Interviewer: An arginine stands out on this target's sheet, a positive charge among aromatic rings and methionines. The target is an expressed protein from Pelagomonadales, possibly one domain of it, and we have a 92-residue helical minibinder.

Target: MYHLDDDNRYIMVMGVGPEGSDGNYTSFAPFQIPIEYDYDVLDLKHIIQAQLGFDPDDINLRCAGDFRPDESKMGPIFGRWFKEGWHMQASVYPKGWKSALEKWREENSK

Starting binder: GGGPASAEAVRREAEARRLILRIIRRVLDENPDIDDPAELAWKAAEEAREANLSSQAYADVIEELDEIFDEALEGADTKEEFIRELRRMASQ

This is the structural model for those sequences.
């Protein structure tokens, strides 16, 4: 199998972790993960689990404007940014996260 | 207009947006050589984390950071265009 690029690529991870036993969302310092073109979101979730202890089933990742399913690949998600290496980030959110406005909109559409 | 819950949701979003835009402006001013939007997001998130916010307020700020970056990225073809747009947004 031909490798697309041997250059090291990194993704910056930031965000908000699941609620702890005290009911507060878990805060964490942003950090970088080395990634490959064909890593998927689930691979990232497992690395995040190893680093922070979050269960992959308790989080979603937002990448390039969207929450991405587990099978999404880093290369296709970021496209030319992966090849250029300049805007790769993943934001962790608790599973089922909704903004205050999104929650309000849902309550007012019933 | 909505009721008190609607006003509270708008207020929370506006407060989070004002705070994160102030942070972005400070990061850009303090780091004039920054040329990677992910590095900018990382520094802004670190400042937000250190701002003694409640966990809910921090989450609101992180979400607004993502929204602002999505807005600025729309139509940007280069990292210079992206950073210029973020500076424009942070100066309003």
């Amino acid at each position: 199998m031909y490798h697309l690029d041997d250059d090291n690529r990194y993704i910056m991870v930031m965000g908000v972790g699941p609620e702890g036993s005290d009911g507060n969302y878990t805060s964490f310092a942003p950090f970088q993960i080395p990634i490959e073109y064909d890593y998927d979101v689930l691979d990232l979730k497992h690395i995040i689990q190893a680093q922070l202890g979050f269960d992959p089933d308790d989080i979603n990742l937002r990448c390039a404007g969207d929450f991405r399913p587990d099978e999404s690949k880093m290369g296709p998600i970021f496209g030319r940014w992966f090849k250029e290496g300049w805007h790769m980030q993943a934001s962790v959110y608790p599973k089922g996260w909704k903004s205050a406005l999104e929650k309000w909109r849902e309550e007012n559409s019933k | 207009g909505g009721g008190p819950a609607s006003a509270e949701a708008v207020r929370r979003e506006a407060e989070a947006r004002r705070l994160i835009l102030r942070i972005i402006r400070r990061v850009l001013d303090e780091n004039p050589d920054i040329d990677d939007p992910a590095e900018l997001a990382w520094k802004a998130a670190e400042e937000a984390r250190e701002a003694n916010l409640s966990s809910q307020a921090y989450a609101d700020v992180i979400e607004e950071l993502d929204e602002i970056f999505d807005e600025a990225l729309e139509g940007a073809d280069t990292k210079e265009e992206f950073i210029r747009e973020l500076r424009r947004m942070a100066s309003q």

How do they meet?

Designer: That arginine, the target's Arg62, faces the binder's Asp66, Glu67 and Asp70 on helix 3, which runs across the site. Helix 2 covers the target's Met12, Met14 and Pro30, while helices 1 and 4 reach the edges. Every structure and outcome here is a computed prediction, with no laboratory measurement behind it.

Interviewer: The starting binder is the current lead. Does E63L/D66P/K79R cost us predicted binding?

Designer: No, it roughly holds. Leu63 stays against the target's Tyr93 and Trp97 without the glutamate's hydrogen bond. Pro66 trades the aspartate's hydrogen bonds for contact with the target's Met14 and a backbone bond to Gln89, and Arg79 leaves Trp86. Gains and losses may cancel. The lead stays.

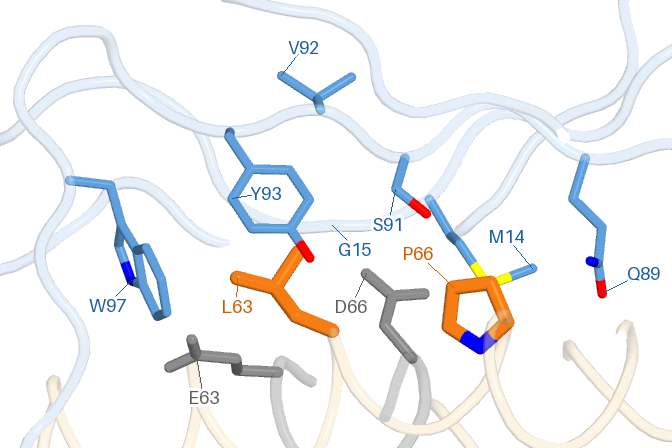
E63L and D66P near the target's Met14, Gln89, Tyr93 and Trp97, with old side chains gray, new ones orange and target residues blue. These views use one predicted model apiece and draw its polar contacts as dashes; some don't hold up in repeat predictions, and the text doesn't count them.

Interviewer: Tell me if K79P compromises binding.

Designer: Yes, predicted binding is weaker, so it is dropped. Proline touches the target's Trp86 just as lysine does, so the contacts don't explain it. Proline may strain helix 4, though the previous variant tolerates one in helix 3.

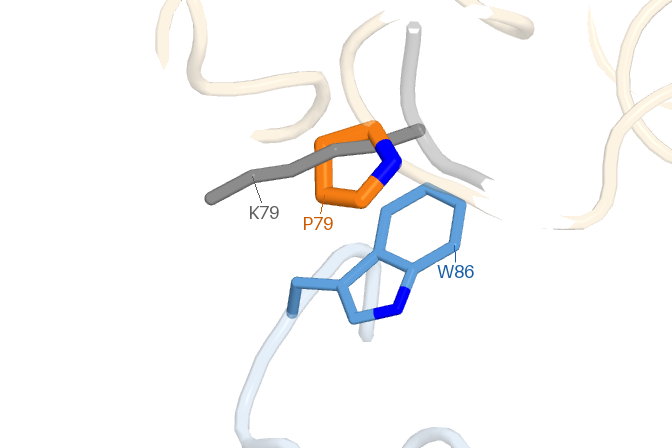
K79P beside the target's Trp86.

Interviewer: Is P37R/E63T/L65W going to bind worse?

Designer: Yes, far worse in the prediction. Position 37, in helix 2, shifts from the target's Trp86 to His87. Thr63 hydrogen-bonds to the target's Tyr93 but leaves Ser99, and Trp65 keeps Met14 while adding a bond to Gln89. Contacts also vanish at the target's Asn24 and Ala100. Bulk at 65 might unseat the binder, but no substitution can be singled out.

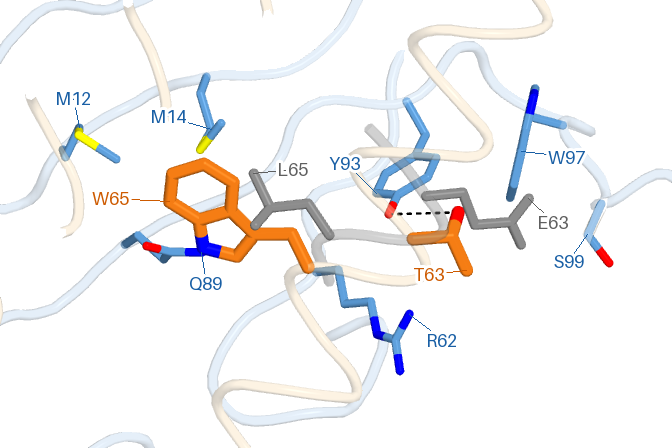
E63T and L65W near the target's Met14, Gln89, Tyr93 and Trp97.

Interviewer: Is the effect of A9V/E63I/D77Y on affinity positive, negative or null?

Designer: Negative, as modelled. Val9 in helix 1 adds the target's Lys103 to its Ala100 contact. Ile63 stays against the target's Tyr93 and Trp97 without hydrogen bonding, and Tyr77, in a loop, rests on Arg80 instead of bonding to it through the backbone. The binder's Arg49 also releases the target's Phe28. Lost polar contacts may contribute, and we keep the starting binder.

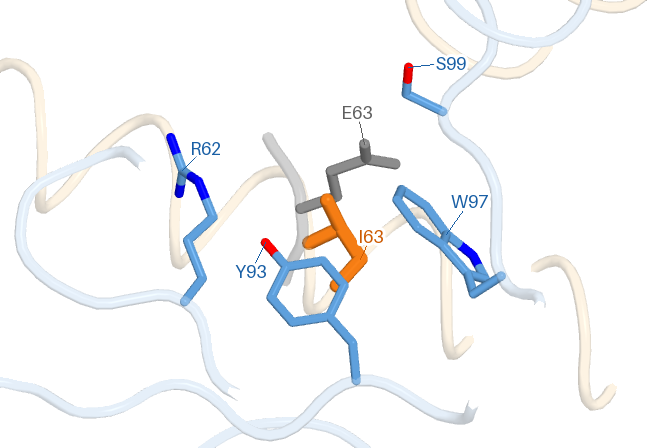
E63I near the target's Tyr93, Trp97 and Ser99.

Interviewer: Is binding lower or higher after P37L?

Designer: Neither; the prediction is essentially the same. Proline lies against the target's Trp86 and leucine against neighboring His87, apparently an even exchange. It isn't carried forward.

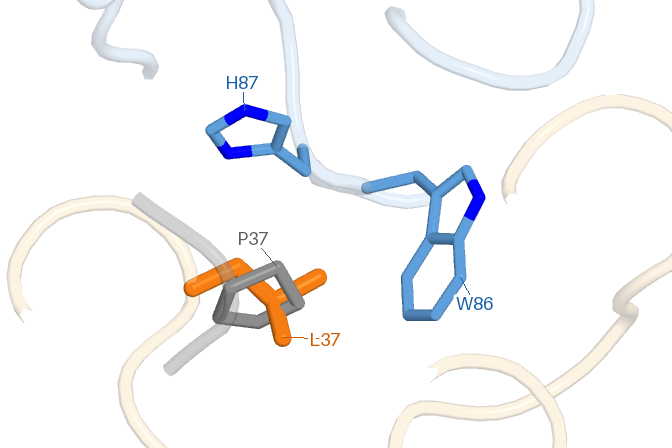
P37L by the target's Trp86 and His87, with the old binder superimposed on the new pose.

Interviewer: Pick the word for the predicted binding of A38L/E67A/F82Q: stronger or weaker?

Designer: Neither; about equal. Leu38 reaches the target's Met12 and His87, which alanine only grazes. Ala67 gives up the salt bridge to the target's Arg62, and Gln82 loses phenylalanine's hold on Trp86 and His87. Either those contacts are dispensable or the leucine compensates. The lead is unchanged.

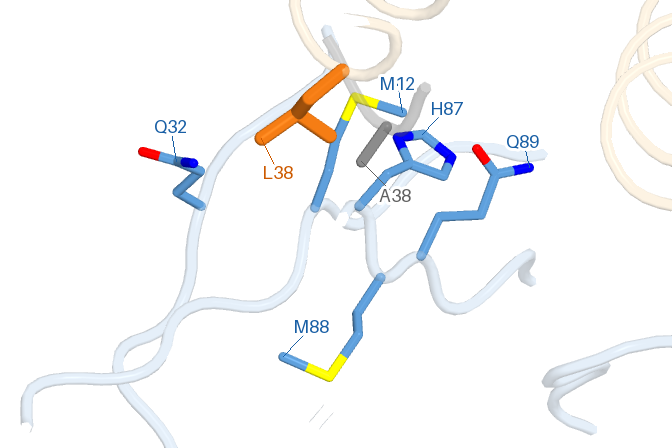
A38L near the target's Met12 and His87.

Interviewer: Does S55D cost us anything?

Designer: Yes, a great deal of predicted binding. Ser55, early in helix 3, hydrogen-bonds to the target's Asn24 and the backbone of Tyr25. Aspartate keeps only the latter bond. The binder's Ala59 also loses Tyr25, and its Glu67 loses the target's Arg62. I infer that this snug spot suits a small neutral hydroxyl better than a charge that is costly to bury. Serine stays.

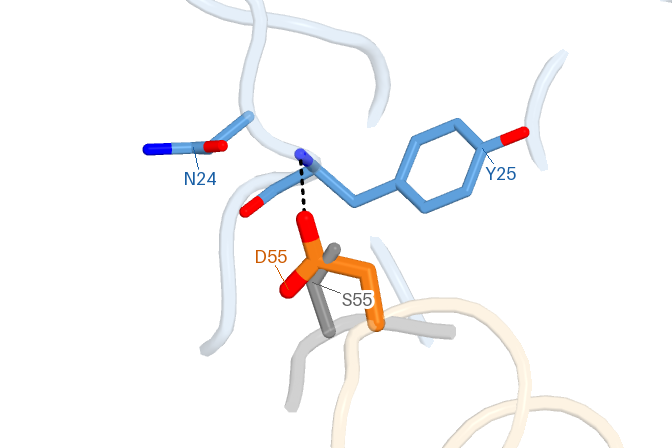
S55D against the target's Asn24 and Tyr25.

Interviewer: Tell me if A59R/L73F/K79R compromises binding.

Designer: Yes, severely, according to the prediction. Ala59 nestles among the target's Val16, Tyr25 and Trp97. Arginine keeps those neighbors and hydrogen-bonds to Tyr25, but the binder's Ser55 loses its packing against that tyrosine. Phe73 adds the target's His87 to Trp81 and Trp86, while Arg79 drifts from Trp86. Crowding at 59 is plausible but not isolated. We discard the set.

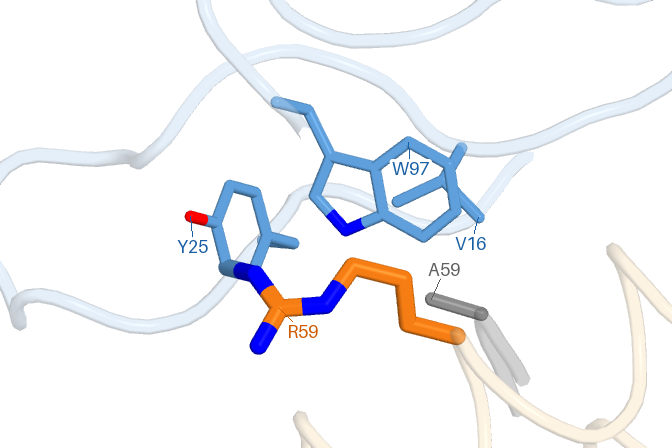
A59R among the target's Val16, Tyr25 and Trp97.

Interviewer: Is W42F going to bind worse?

Designer: No, about equally in the model. Phenylalanine still covers the target's Met12 and Pro30 and adds Phe31, but cannot make tryptophan's hydrogen bond to the Pro30 backbone. Aromatic coverage seems to matter more than that bond. The lead retains Trp42.

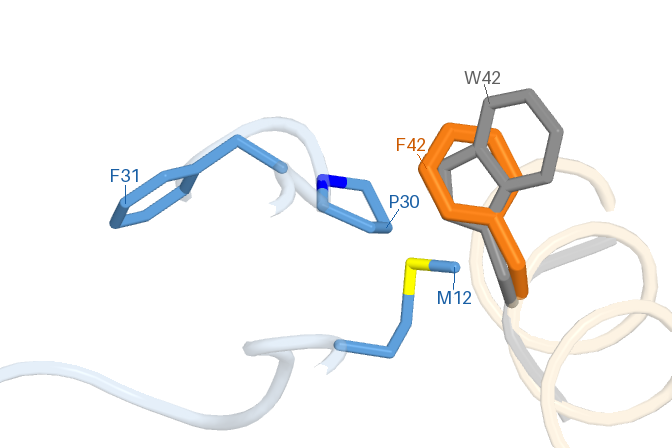
W42F against the target's Met12, Pro30 and Phe31.

Interviewer: Is the effect of E63Y positive, negative or null?

Designer: Positive for predicted affinity, and this becomes the current lead. Glutamate bonds to the target's Trp97 but sits near the like charge of Glu102. Tyrosine removes that repulsion, lies against the target's Arg62, Tyr93, Trp97 and Ser99, and hydrogen-bonds with Arg62 and Tyr93. The binder's Asp70 loses its salt bridge, yet the balance is favorable. Leucine, threonine and isoleucine also remove the charge, without gains in their combinations, so I suspect the ring and hydroxyl matter.

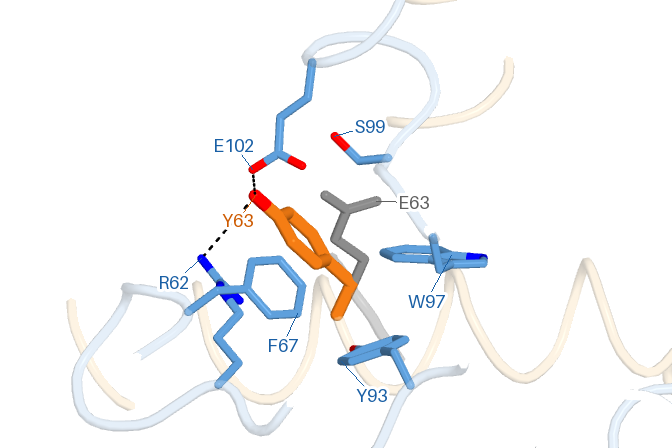
E63Y among the target's Arg62, Tyr93, Trp97, Ser99 and Glu102.

Interviewer: With Tyr63 in place, is binding lower or higher after V10L?

Designer: Neither; it is computed to be much the same. Both side chains only brush the target's Leu101 from helix 1, so the extra carbon probably has little to bury. Valine stays.

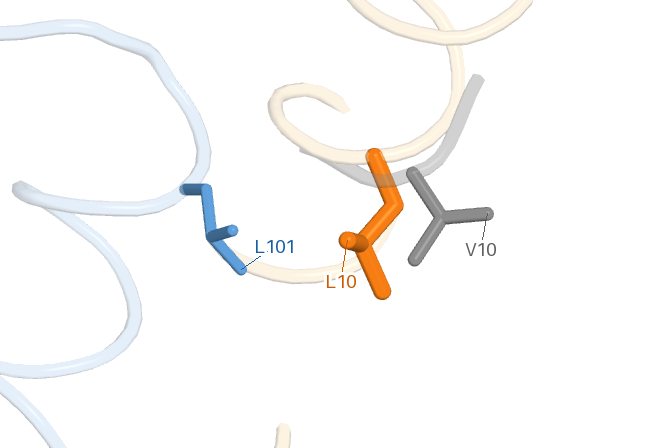
V10L near the target's Leu101.

Interviewer: Which word fits L73M, stronger or weaker?

Designer: Neither; predicted binding is about equal. Late in helix 3, methionine meets the target's Trp81 and Trp86 just as leucine does. Either nonpolar chain seems to suit those rings, and the lead doesn't change this round.

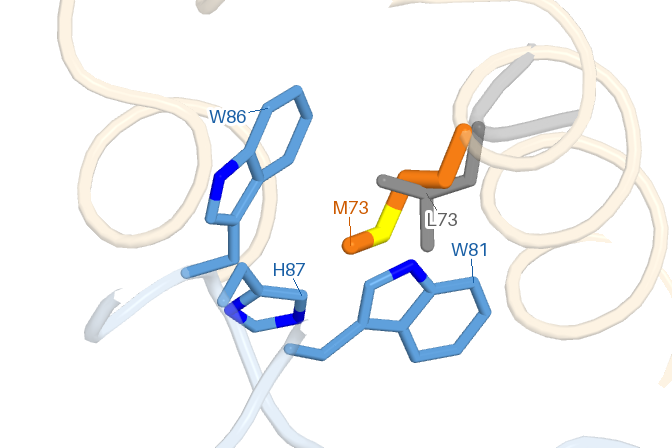
L73M beside the target's Trp81, Trp86 and His87.

Interviewer: Does G1A/A76M/F82H cost us binding?

Designer: No, it is expected to hold. Position 1 goes from fleeting contact to nothing steady. Met76, in a loop, loosens alanine's contact with the target's Trp86, while His82 stays against that ring and adds a hydrogen bond. These look like minor trades at the rim, and none is kept.

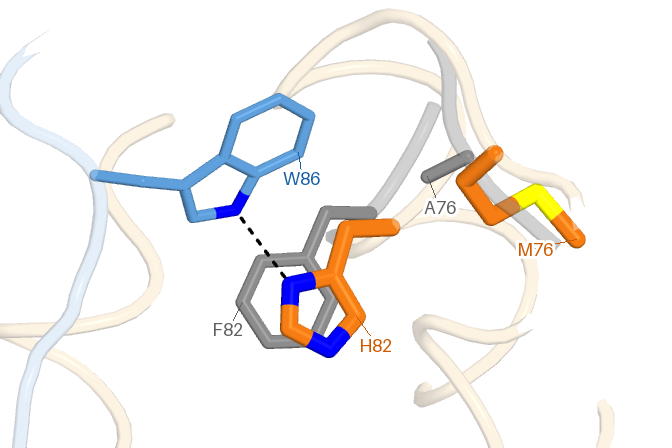
A76M and F82H around the target's Trp86.

Interviewer: Tell me if A9E compromises binding.

Designer: No, predicted binding is intact. Glutamate exchanges alanine's contact with the target's Ala100 for a salt bridge to Lys103, while the binder's Ser6 loses its packing on the target's Trp104. Salt bridges at an edge often earn little because water competes for the charges. We stay with Ala9.

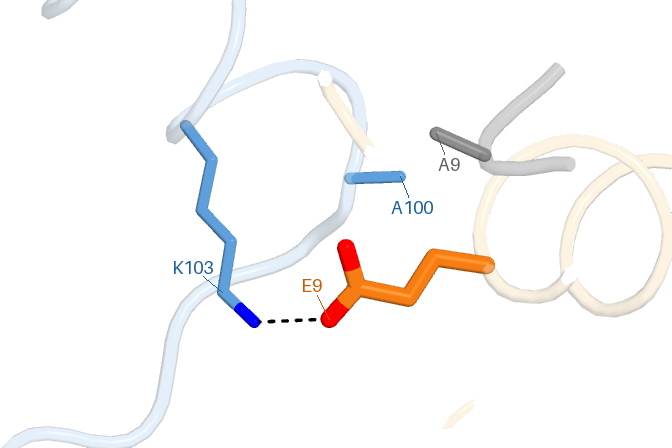
A9E near the target's Ala100 and Lys103, with the old binder superimposed on the new pose.

Interviewer: Is E13I/A59F/E67D going to bind worse?

Designer: Yes, it is predicted to be much worse. Ile13 preserves contact with the target's Leu101, and Asp67 preserves the bridge to Arg62. Phe59 reaches the target's Tyr93 but loses Tyr25, and the binder's Ser55 and Gln56 lose contacts with Asn24 and Tyr25 respectively. Again a large residue at 59 accompanies a large drop, suggesting crowding without proving it. The lead stands.

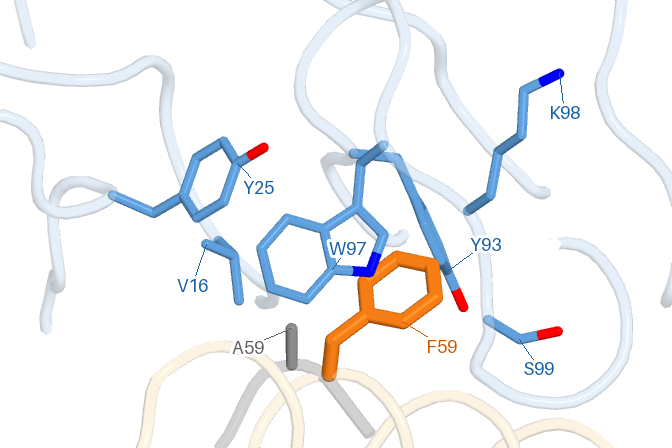
A59F among the target's Val16, Tyr25, Tyr93 and Trp97.

Interviewer: Is the effect of A59S positive, negative or null?

Designer: Null, as computed. Serine keeps the target's Val16, Tyr25 and Trp97 and adds a hydrogen bond to Trp97. That fits a pocket that accepts small side chains, though the new bond brings no evident gain. Alanine remains.

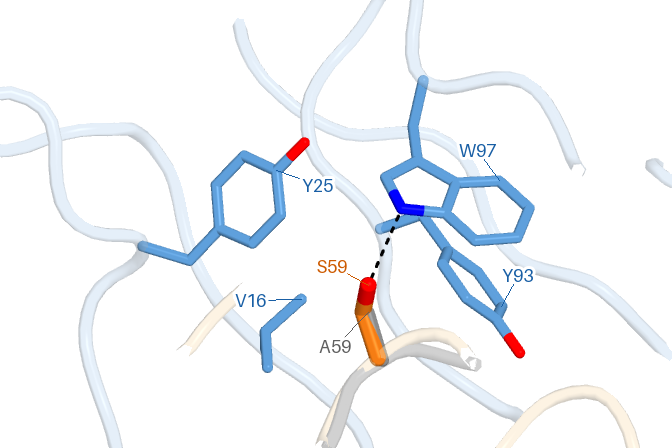
A59S among the target's Val16, Tyr25 and Trp97.

Interviewer: Is binding lower or higher after E67D/F69M/L73M?

Designer: Higher in the prediction, making this the current lead. Each position keeps its target partners: Asp67 bridges to Arg62, Met69 touches His87, and Met73 lies against Trp81 and Trp86. Elsewhere, the binder's Ala59 gains a backbone bond to the target's Tyr93, Asp66 gains Gln89 and Phe82 gains His87, while Ala38 loses His87. Helix 3 may settle more comfortably. L73M alone is neutral, so the gain probably needs one or both of the others.

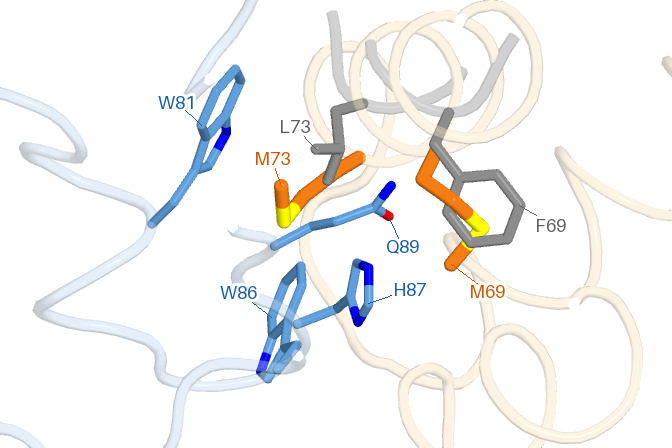
L73M and F69M near the target's Trp81, Trp86, His87 and Gln89.

Interviewer: Which design comes out best overall?

Designer: That one, carrying E63Y/E67D/F69M/L73M. It is predicted to bind better than the start, with a confidently modelled interface.

Final binder: GGGPASAEAVRREAEARRLILRIIRRVLDENPDIDDPAELAWKAAEEAREANLSSQAYADVIYELDDIMDEAMEGADTKEEFIRELRRMASQ

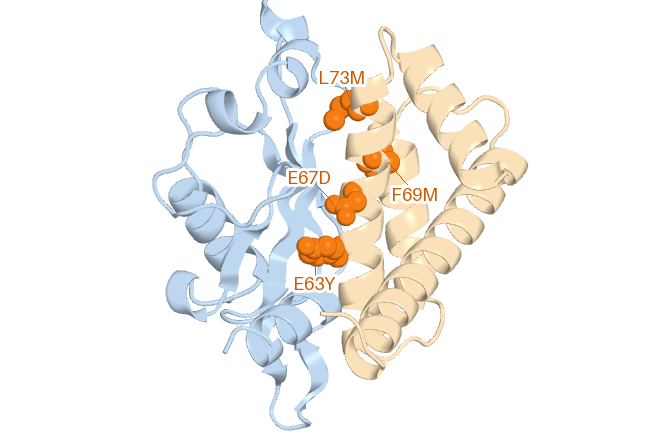
The final complex, with the target pale blue, the binder pale orange and side chains that differ from the start as orange spheres.

Interviewer: So what does this target want from a binder?

Designer: The predictions favor an interface carried by helix 3. They prefer serine at binder position 55, against the target's Asn24 and Tyr25, and a small residue at 59, among Val16, Tyr25 and Trp97. Tyrosine at 63, spanning the target's Arg62, Tyr93 and Trp97, is the clearest single gain. The best model also pairs aspartates at 66 and 67 with the target's Arg62, although those charges can be lost in some combinations, and sets methionines at 69 and 73 against its His87, Trp81 and Trp86. On helix 2, either tryptophan or phenylalanine at 42 covers the target's Met12 and Pro30.

The predictions argue against aspartate at 55, proline at 79 and, less certainly, bulk at 59 or 65. Extra contacts at the rim bring little predicted benefit compared with a close fit along helix 3.